Substitutions in a minibinder against a Burkholderia DUF551 domain-containing protein

The target is a DUF551 domain-containing protein from Burkholderia.

Target sequence: MRTERELFEQWWFRDTPSEYRADVVNQVRDQDGYVRGTRVAAAWDGWQGARKSQNWIRTSQHCPTRLDADQALNVLAWTHGGFAVVARFDDVANAQSGYTHWIPLPSAPEN

Starting binder sequence: SFLAAFRRIIELAKQAKSAGDPEAFRDLFSQLANMFLDALDLFRDGKLSREDFREIFRLYREVLRDYRRQ

Computed backbone of the complex, before any changes:
């Protein structure tokens, strides 16, 4: 299982040329975070804040039902691969589908 | 050039280190780290030559060693 820090780094540095990516990540890390005052440090703070504010529900504890889904029958689901996707509630409820967590999708934005 | 601007900030960081001003050094290093991230974006977008990017990478690594040292 990858750490939350590794998931963030995979996402934030996704467009960094692959031959440099590991060295780049190492060069901006500082202790438990990143070099202070950098935009990657600010992004990491936002990542952690967003993750902590989410009330992810483990599929092993409580599967989504139709009442948890939007009109298209979808929820936001966390994949075994370490990222979130929009997925049908009944697929997420399937133990063999590779989803570990879920939450209801947020309401559609207003005009 | 971007490399020339990067070198100027390196010189200021060296001056702060020599003057025994750790807060100034830390602030200038934060600036260098952000410029290093800018260099990555410019290189990805084809707006910074590979030669200049490699020099920035090398220079940043050298200053990073100083930053991490007691």
């Amino acid at each position: 299982m990858r750490t939350e820090r590794e998931l963030f780094e995979q996402w934030w540095f996704r467009d960094t040329p692959s031959e440099y990516r590991a060295d780049v990540v190492n060069q901006v890390r500082d202790q438990d975070g990143y070099v202070r005052g950098t935009r990657v440090a600010a992004a990491w703070d936002g990542w952690q804040g967003a993750r902590k504010s989410q009330n992810w529900i483990r599929t092993s504890q409580h599967c989504p039902t139709r009442l948890d889904a939007d009109q298209a029958l979808n929820v936001l689901a966390w994949t075994h691969g370490g990222f979130a996707v929009v997925a049908r509630f009944d697929d997420v409820a399937n133990a063999q589908s590779g989803y570990t967590h879920w939450i209801p999708l947020p309401s559609a934005p207003e005009n | 050039s971007f490399l020339a601007a990067f070198r100027r900030i390196i010189e200021l960081a060296k001056q702060a280190k020599s003057a025994g001003d750790p807060e100034a050094f830390r602030d200038l290093f934060s600036q260098l780290a952000n410029m290093f991230l800018d260099a990555l974006d410019l290189f990805r977008d084809g707006k910074l030559s590979r030669e200049d990017f490699r020099e920035i990478f090398r220079l940043y690594r050298e200053v990073l060693r100083d930053y991490r040292r007691q």

All structures and binding effects here are model predictions, and experiments could show something different.

The first variant puts R54K, Y60A and L64M into the binder's third helix, and the modelled interface deteriorates. In the starting design, which serves as the template, Y60 hydrogen-bonds to the backbone of target Q27, and both Y60 and L64 rest against that residue. A60 and M64 only graze it, while position 54 stays marginal to target Y20. Thinning the contacts around Q27 with little in return may be the cost, though no single substitution can be blamed.

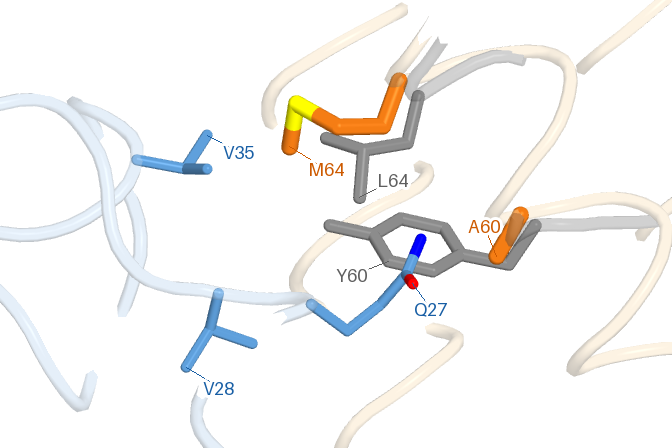
Y60A and L64M near target Q27, V28 and V35, with old side chains gray, new ones orange and target residues blue. These views use one predicted model apiece and draw its polar contacts as dashes; the discussion ignores those that don't recur across predictions.

With F43Y, F57L and R61K, the modelled interface is essentially unchanged. Binder Y43 lies against target P17 and Y20 just as the phenylalanine does. The smaller L57 keeps target Y20 but gives up D23 and Q27, and K61 takes those over, forming a salt bridge with D23 that the arginine lacks. The gains and losses appear to cancel, and the template stays.

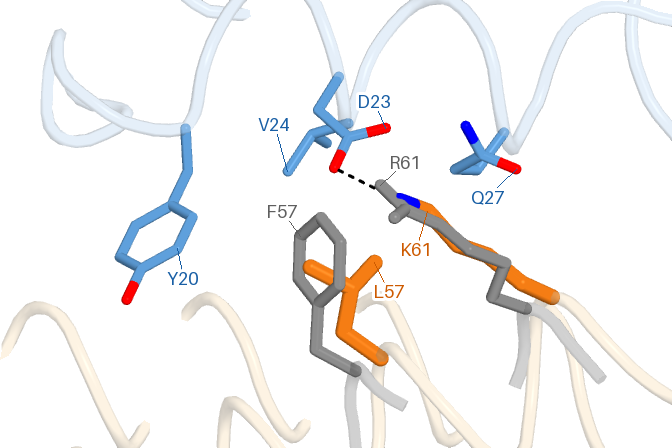
F57L and R61K with target Y20, D23, V24 and Q27.

Combining R44F, Y60R and R61H makes the modelled interface deteriorate sharply. The binder can no longer be placed reliably, so there are no new contacts to read. Chemically, the variant swaps a positive side chain beside target D15 for an aromatic ring and puts a charge where Y60 meets target Q27. Either could contribute.

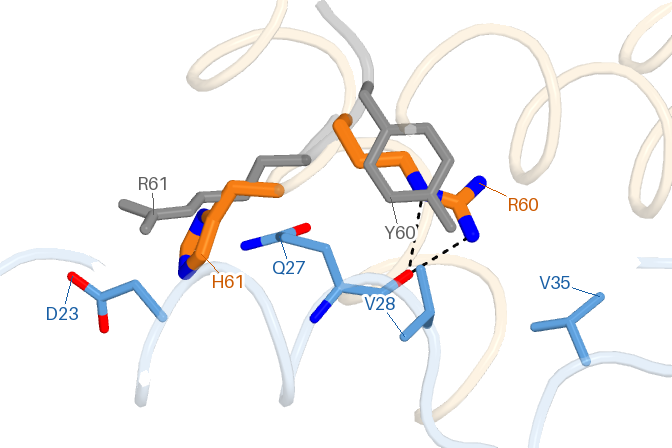
Y60R and R61H with target D23, Q27, V28 and V35.

R26K, N34D and L37A also bring a large deterioration, leaving the binding mode uncertain. In the template, R26 sits near the like-charged target R36, N34 hydrogen-bonds to the backbone of target G37 and R39, and L37 nestles against target W12, R39 and V40. Aspartate lacks asparagine's side-chain hydrogen-bond donor, and alanine cannot fill a leucine's space, so two neighboring anchors are plausibly weakened together.

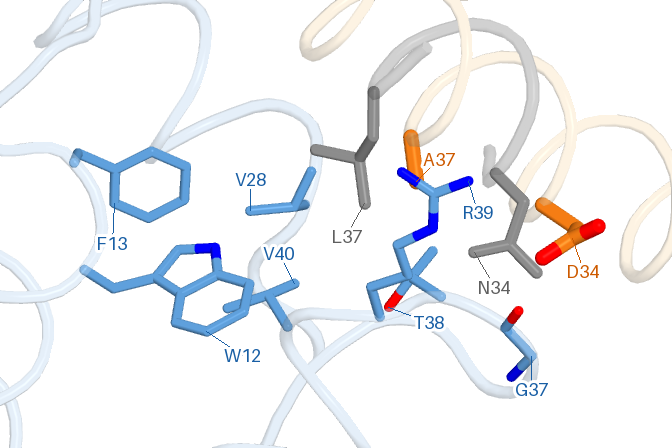
L37A and N34D with target W12, F13, V28 and G37 through V40.

Next come F29L, Y60L and R61N, and the modelled interface deteriorates. Binder L29 hardly reaches target V35, which the phenylalanine covers. L60 still touches target Q27 but has no hydroxyl for the backbone hydrogen bond, and N61 remains peripheral. Binder L64 and Y67 also lose close contact with target Q27 and D30, respectively, suggesting a looser fit along this edge.

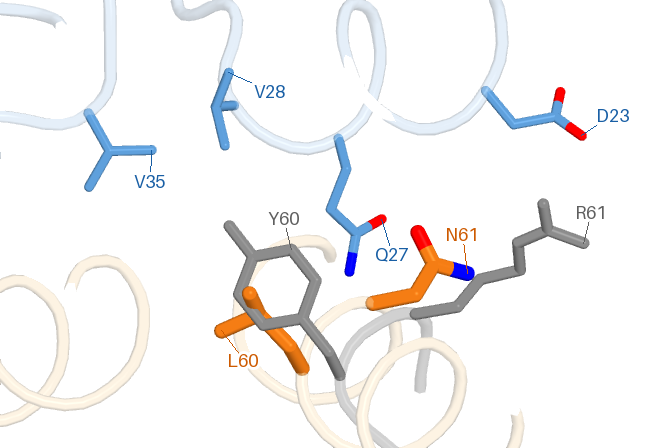
Y60L and R61N with target D23, Q27, V28 and V35.

For F29D, F53Y and R54Y, the modelled interface deteriorates severely, and no dependable arrangement of the complex emerges. D29 replaces a ring that covers the hydrophobic target V35 with a carboxylate, which is costly to shield from water. The tyrosines alter the surface facing target Y20. The carboxylate is a reasonable suspect, but it is not tested alone.

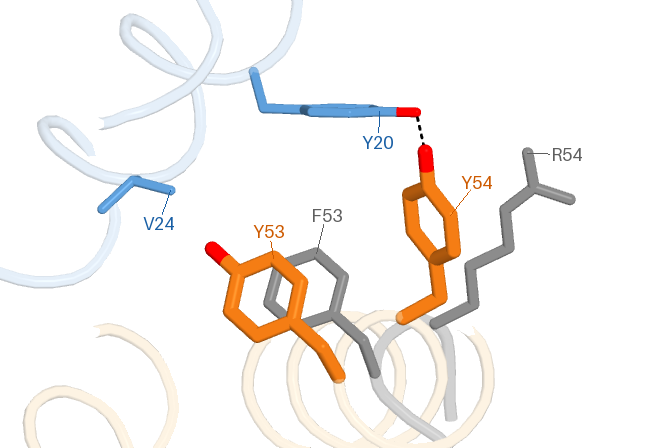
F53Y and R54Y with target Y20 and V24.

With F57L, R61K and L64M, the modelled interface improves. Binder L57 again keeps target Y20, while K61 forms its salt bridge with target D23 and lies along Q27. M64 shifts from target Q27 to V35, a suitable partner for a flexible, nonpolar side chain, although binder Y60 loses its hydrogen bond. Compared with the second variant, this one adds L64M and omits F43Y, so either difference could explain the gain. All three substitutions enter the template.

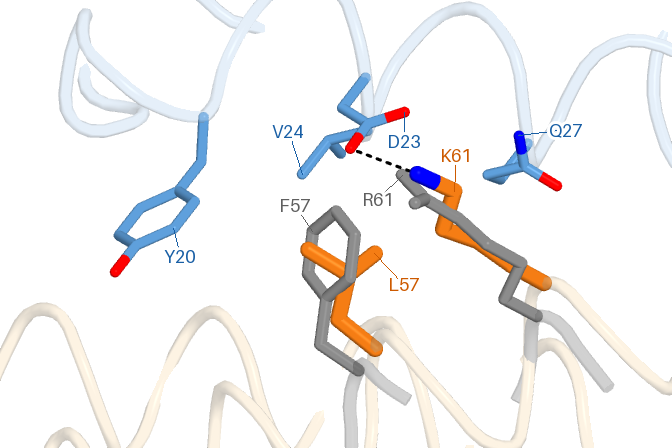
F57L and R61K beside target Y20, D23, V24 and Q27.

On this template, A33L, F36L and R50E cause the modelled interface to deteriorate greatly. Binder L33 actually broadens its contact from target V35 to include V28 and T38. However, L36 loses the phenylalanine's hold on target V24 and V28 and merely brushes Q27. E50 still hydrogen-bonds to target Y20, but the salt bridge with E19 is gone and the charges are now alike. These losses probably outweigh what position 33 adds.

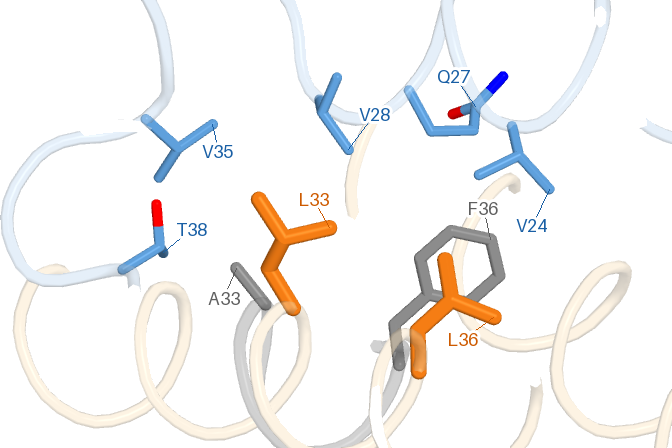
A33L and F36L with target V24, Q27, V28, V35 and T38.

The variant carrying F36V, L37Y and Y60I deteriorates just as clearly, with a large drop and no trustworthy model of the interface. Valine is much shorter than the ring that reaches target V24 and V28, while tyrosine brings bulk and a hydroxyl to the leucine's site by target W12 and V40. I60 replaces the ring beside target Q27. Underfilling one site while crowding the next is a possible explanation.

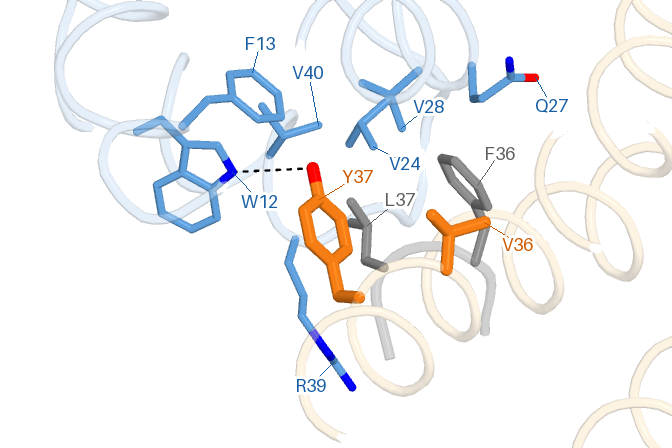
L37Y and F36V with target W12, F13, V24, Q27, V28, R39 and V40.

When F36V is joined by F53I and R54V, the modelled interface deteriorates. This time the contacts are readable, and binder V36 has no consistent partner on the target. I53 and V54 both touch target Y20, but the arginine's hydrogen bond to it disappears, as does the backbone hydrogen bond from binder L37 to target R39. New contacts with target P17 apparently do not compensate.

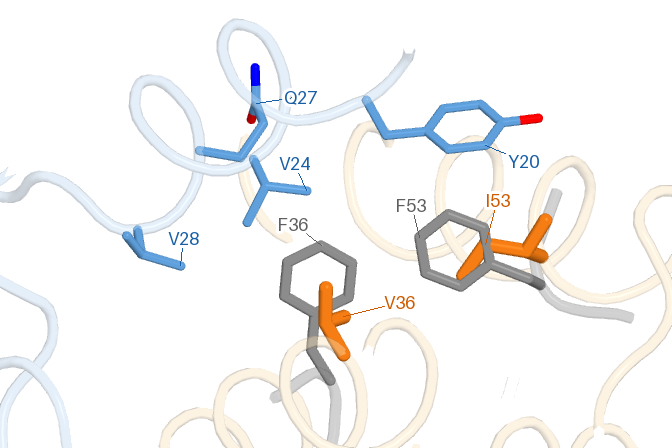
F36V and F53I with target Y20, V24, Q27 and V28.

F36Y, R44K and R68I likewise make the modelled interface deteriorate. Binder Y36 keeps target V24 and V28 and adds Q27, and K44 keeps target D15 and adds P17. I68 cannot reproduce the arginine's hydrogen bonds to the backbone of target N26 and R29, although binder R69 steps in. The contacts explain this result only partly: binder Y67 loses its hydrogen bond to target D30, and a hydroxyl near the valines may also be unfavorable.

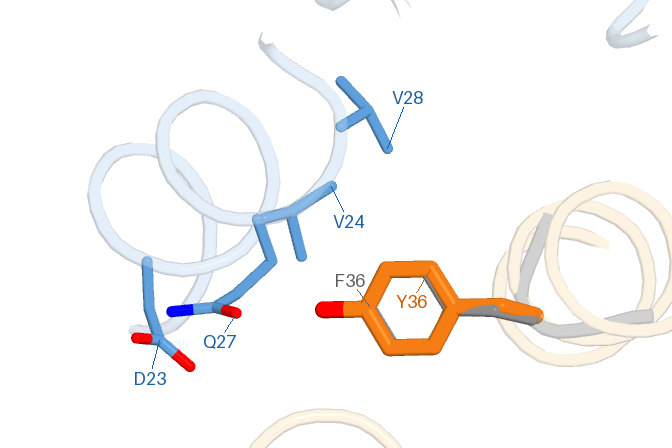
F36Y with target D23, V24, Q27 and V28.

After F29W, S30N and A33F, the modelled interface deteriorates heavily and the binder's position becomes uncertain. In the template, F29 and A33 both meet target V35, and S30 sits against target G37 while hydrogen-bonding to the backbone of target R36. All three side chains grow at once, which may be more than this loop can accommodate.

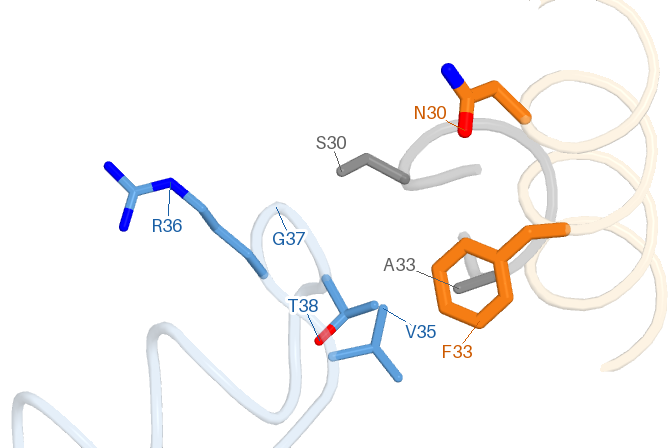
A33F and S30N with target V35, R36, G37 and T38.

D38E, R44H and F53L produce a steep deterioration in the modelled interface. Binder E38 keeps its negative charge yet loses the salt bridge with target R39, suggesting that length matters here. H44 still touches target D15, but histidine is usually neutral. L53 stays against target Y20, while binder F43 loses its contact with that ring and R54 loses its hydrogen bond to it. The damage seems spread over several sites.

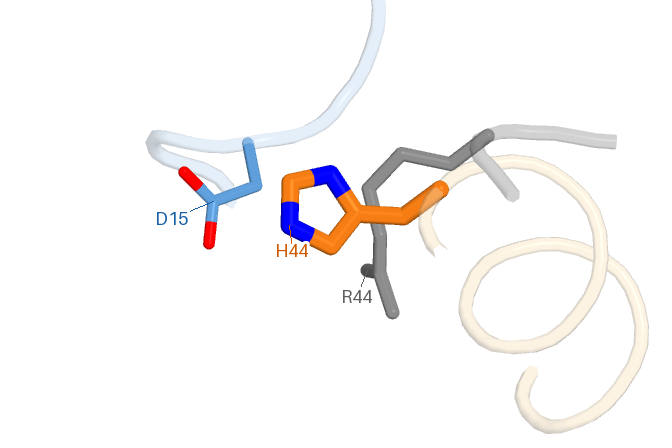
R44H with target D15.

With F29L, D38Y and D41Y, the modelled interface again deteriorates drastically, and the complex cannot be predicted with confidence. Both binder aspartates form salt bridges with target R39 in the template, and tyrosine cannot replace that charge pairing. Their removal is a likely cause, though the smaller side chain facing target V35 may contribute too.

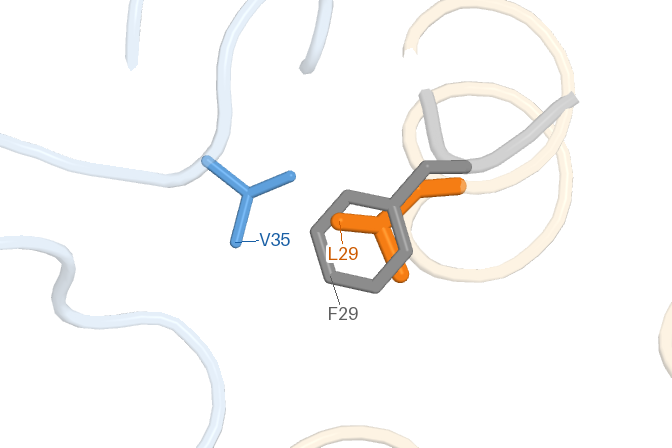
F29L with target V35.

Under L37Q, F53I and Y60N, the modelled interface deteriorates. Binder Q37 only skims target W12, F13 and R39, losing the leucine's contact with V40 and the backbone hydrogen bond to R39. I53 retains target Y20, and N60 gains a hydrogen bond to target Q27. A polar amide is probably a poor match for the largely hydrophobic site around W12, and nearby binder A33 and F36 also slip off target V35 and V28, respectively.

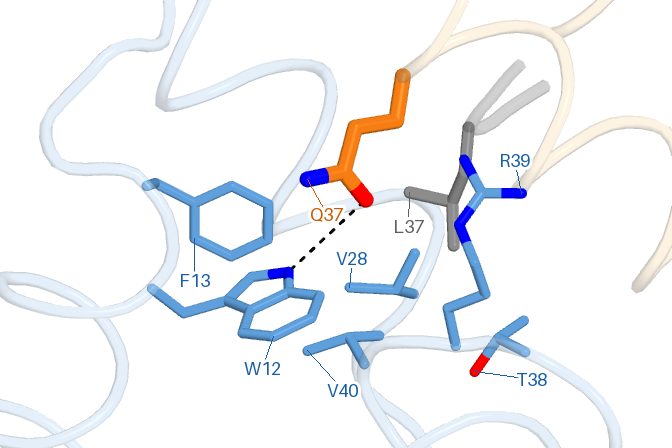
L37Q with target W12, F13, V28, T38, R39 and V40.

With S30A, A33L and Y60A, the modelled interface improves. Binder A30 gives up the serine's hydrogen bond but stays against target G37, L33 spans target V35 and T38, and A60 hardly touches target Q27. Meanwhile, binder F36 regains Q27 and L37 reaches target V28. A33L and Y60A each appear earlier in variants that deteriorate, so context evidently matters. Perhaps shrinking position 60 makes room for the leucine and lets the second helix settle closer, but nothing isolates that effect. All three are carried forward.

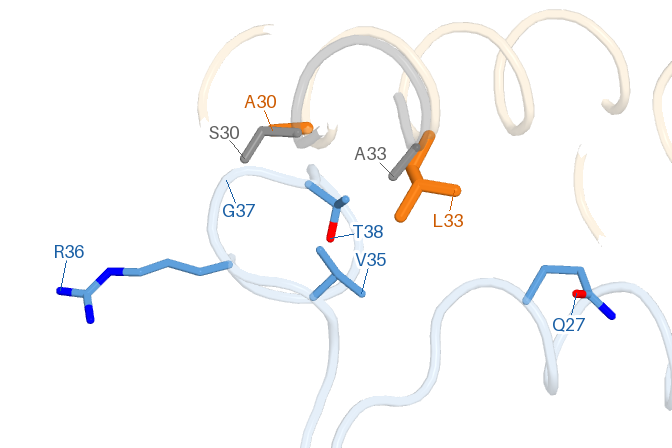
S30A and A33L with target Q27, V35, R36, G37 and T38.

This last template is the best design overall, carrying S30A, A33L, F57L, Y60A, R61K and L64M. Its modelled interface is confidently predicted and greatly improved over the start.

Final binder sequence: SFLAAFRRIIELAKQAKSAGDPEAFRDLFAQLLNMFLDALDLFRDGKLSREDFREILRLAKEVMRDYRRQ

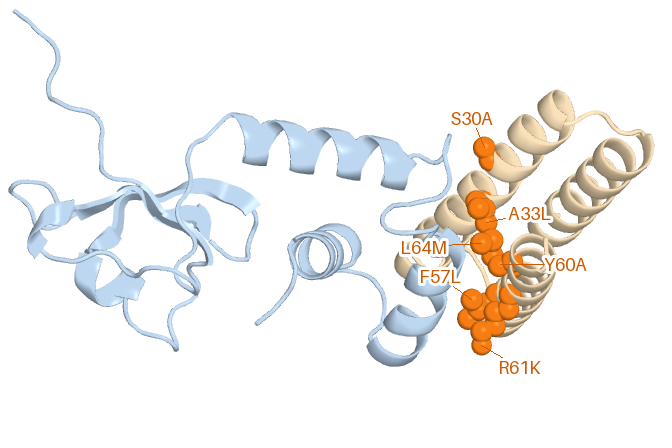
The whole final complex, with the target pale blue, the binder pale orange and side chains that differ from the start as orange spheres.

Since substitutions always come in groups, the preferences at individual positions are inferences. The predictions favor a hydrophobic center on the binder's second helix: F36 against target V24 and V28, L37 against target W12 and V40, and F29 and L33 over target V35. Leucine at 33 does best alongside small residues at 30 and 60. Around this center, they favor N34 for hydrogen bonds to the target backbone, and aspartates at 38 and 41 for target R39.

Elsewhere, the predictions favor binder F43 and F53 around target Y20, with positive side chains facing the acidic residues: binder R44 by target D15, R50 by E19, and K61, accompanied by L57, by D23. Binder M64 lies against target Q27, while Y67 and R68 hydrogen-bond to the target's N26 to D30 stretch. What they disfavor is shrinking or adding polarity at binder positions 29, 36 and 37, enlarging 29, 30 and 33 together, reversing the charge at 50, and disturbing the aspartates that pair with target R39.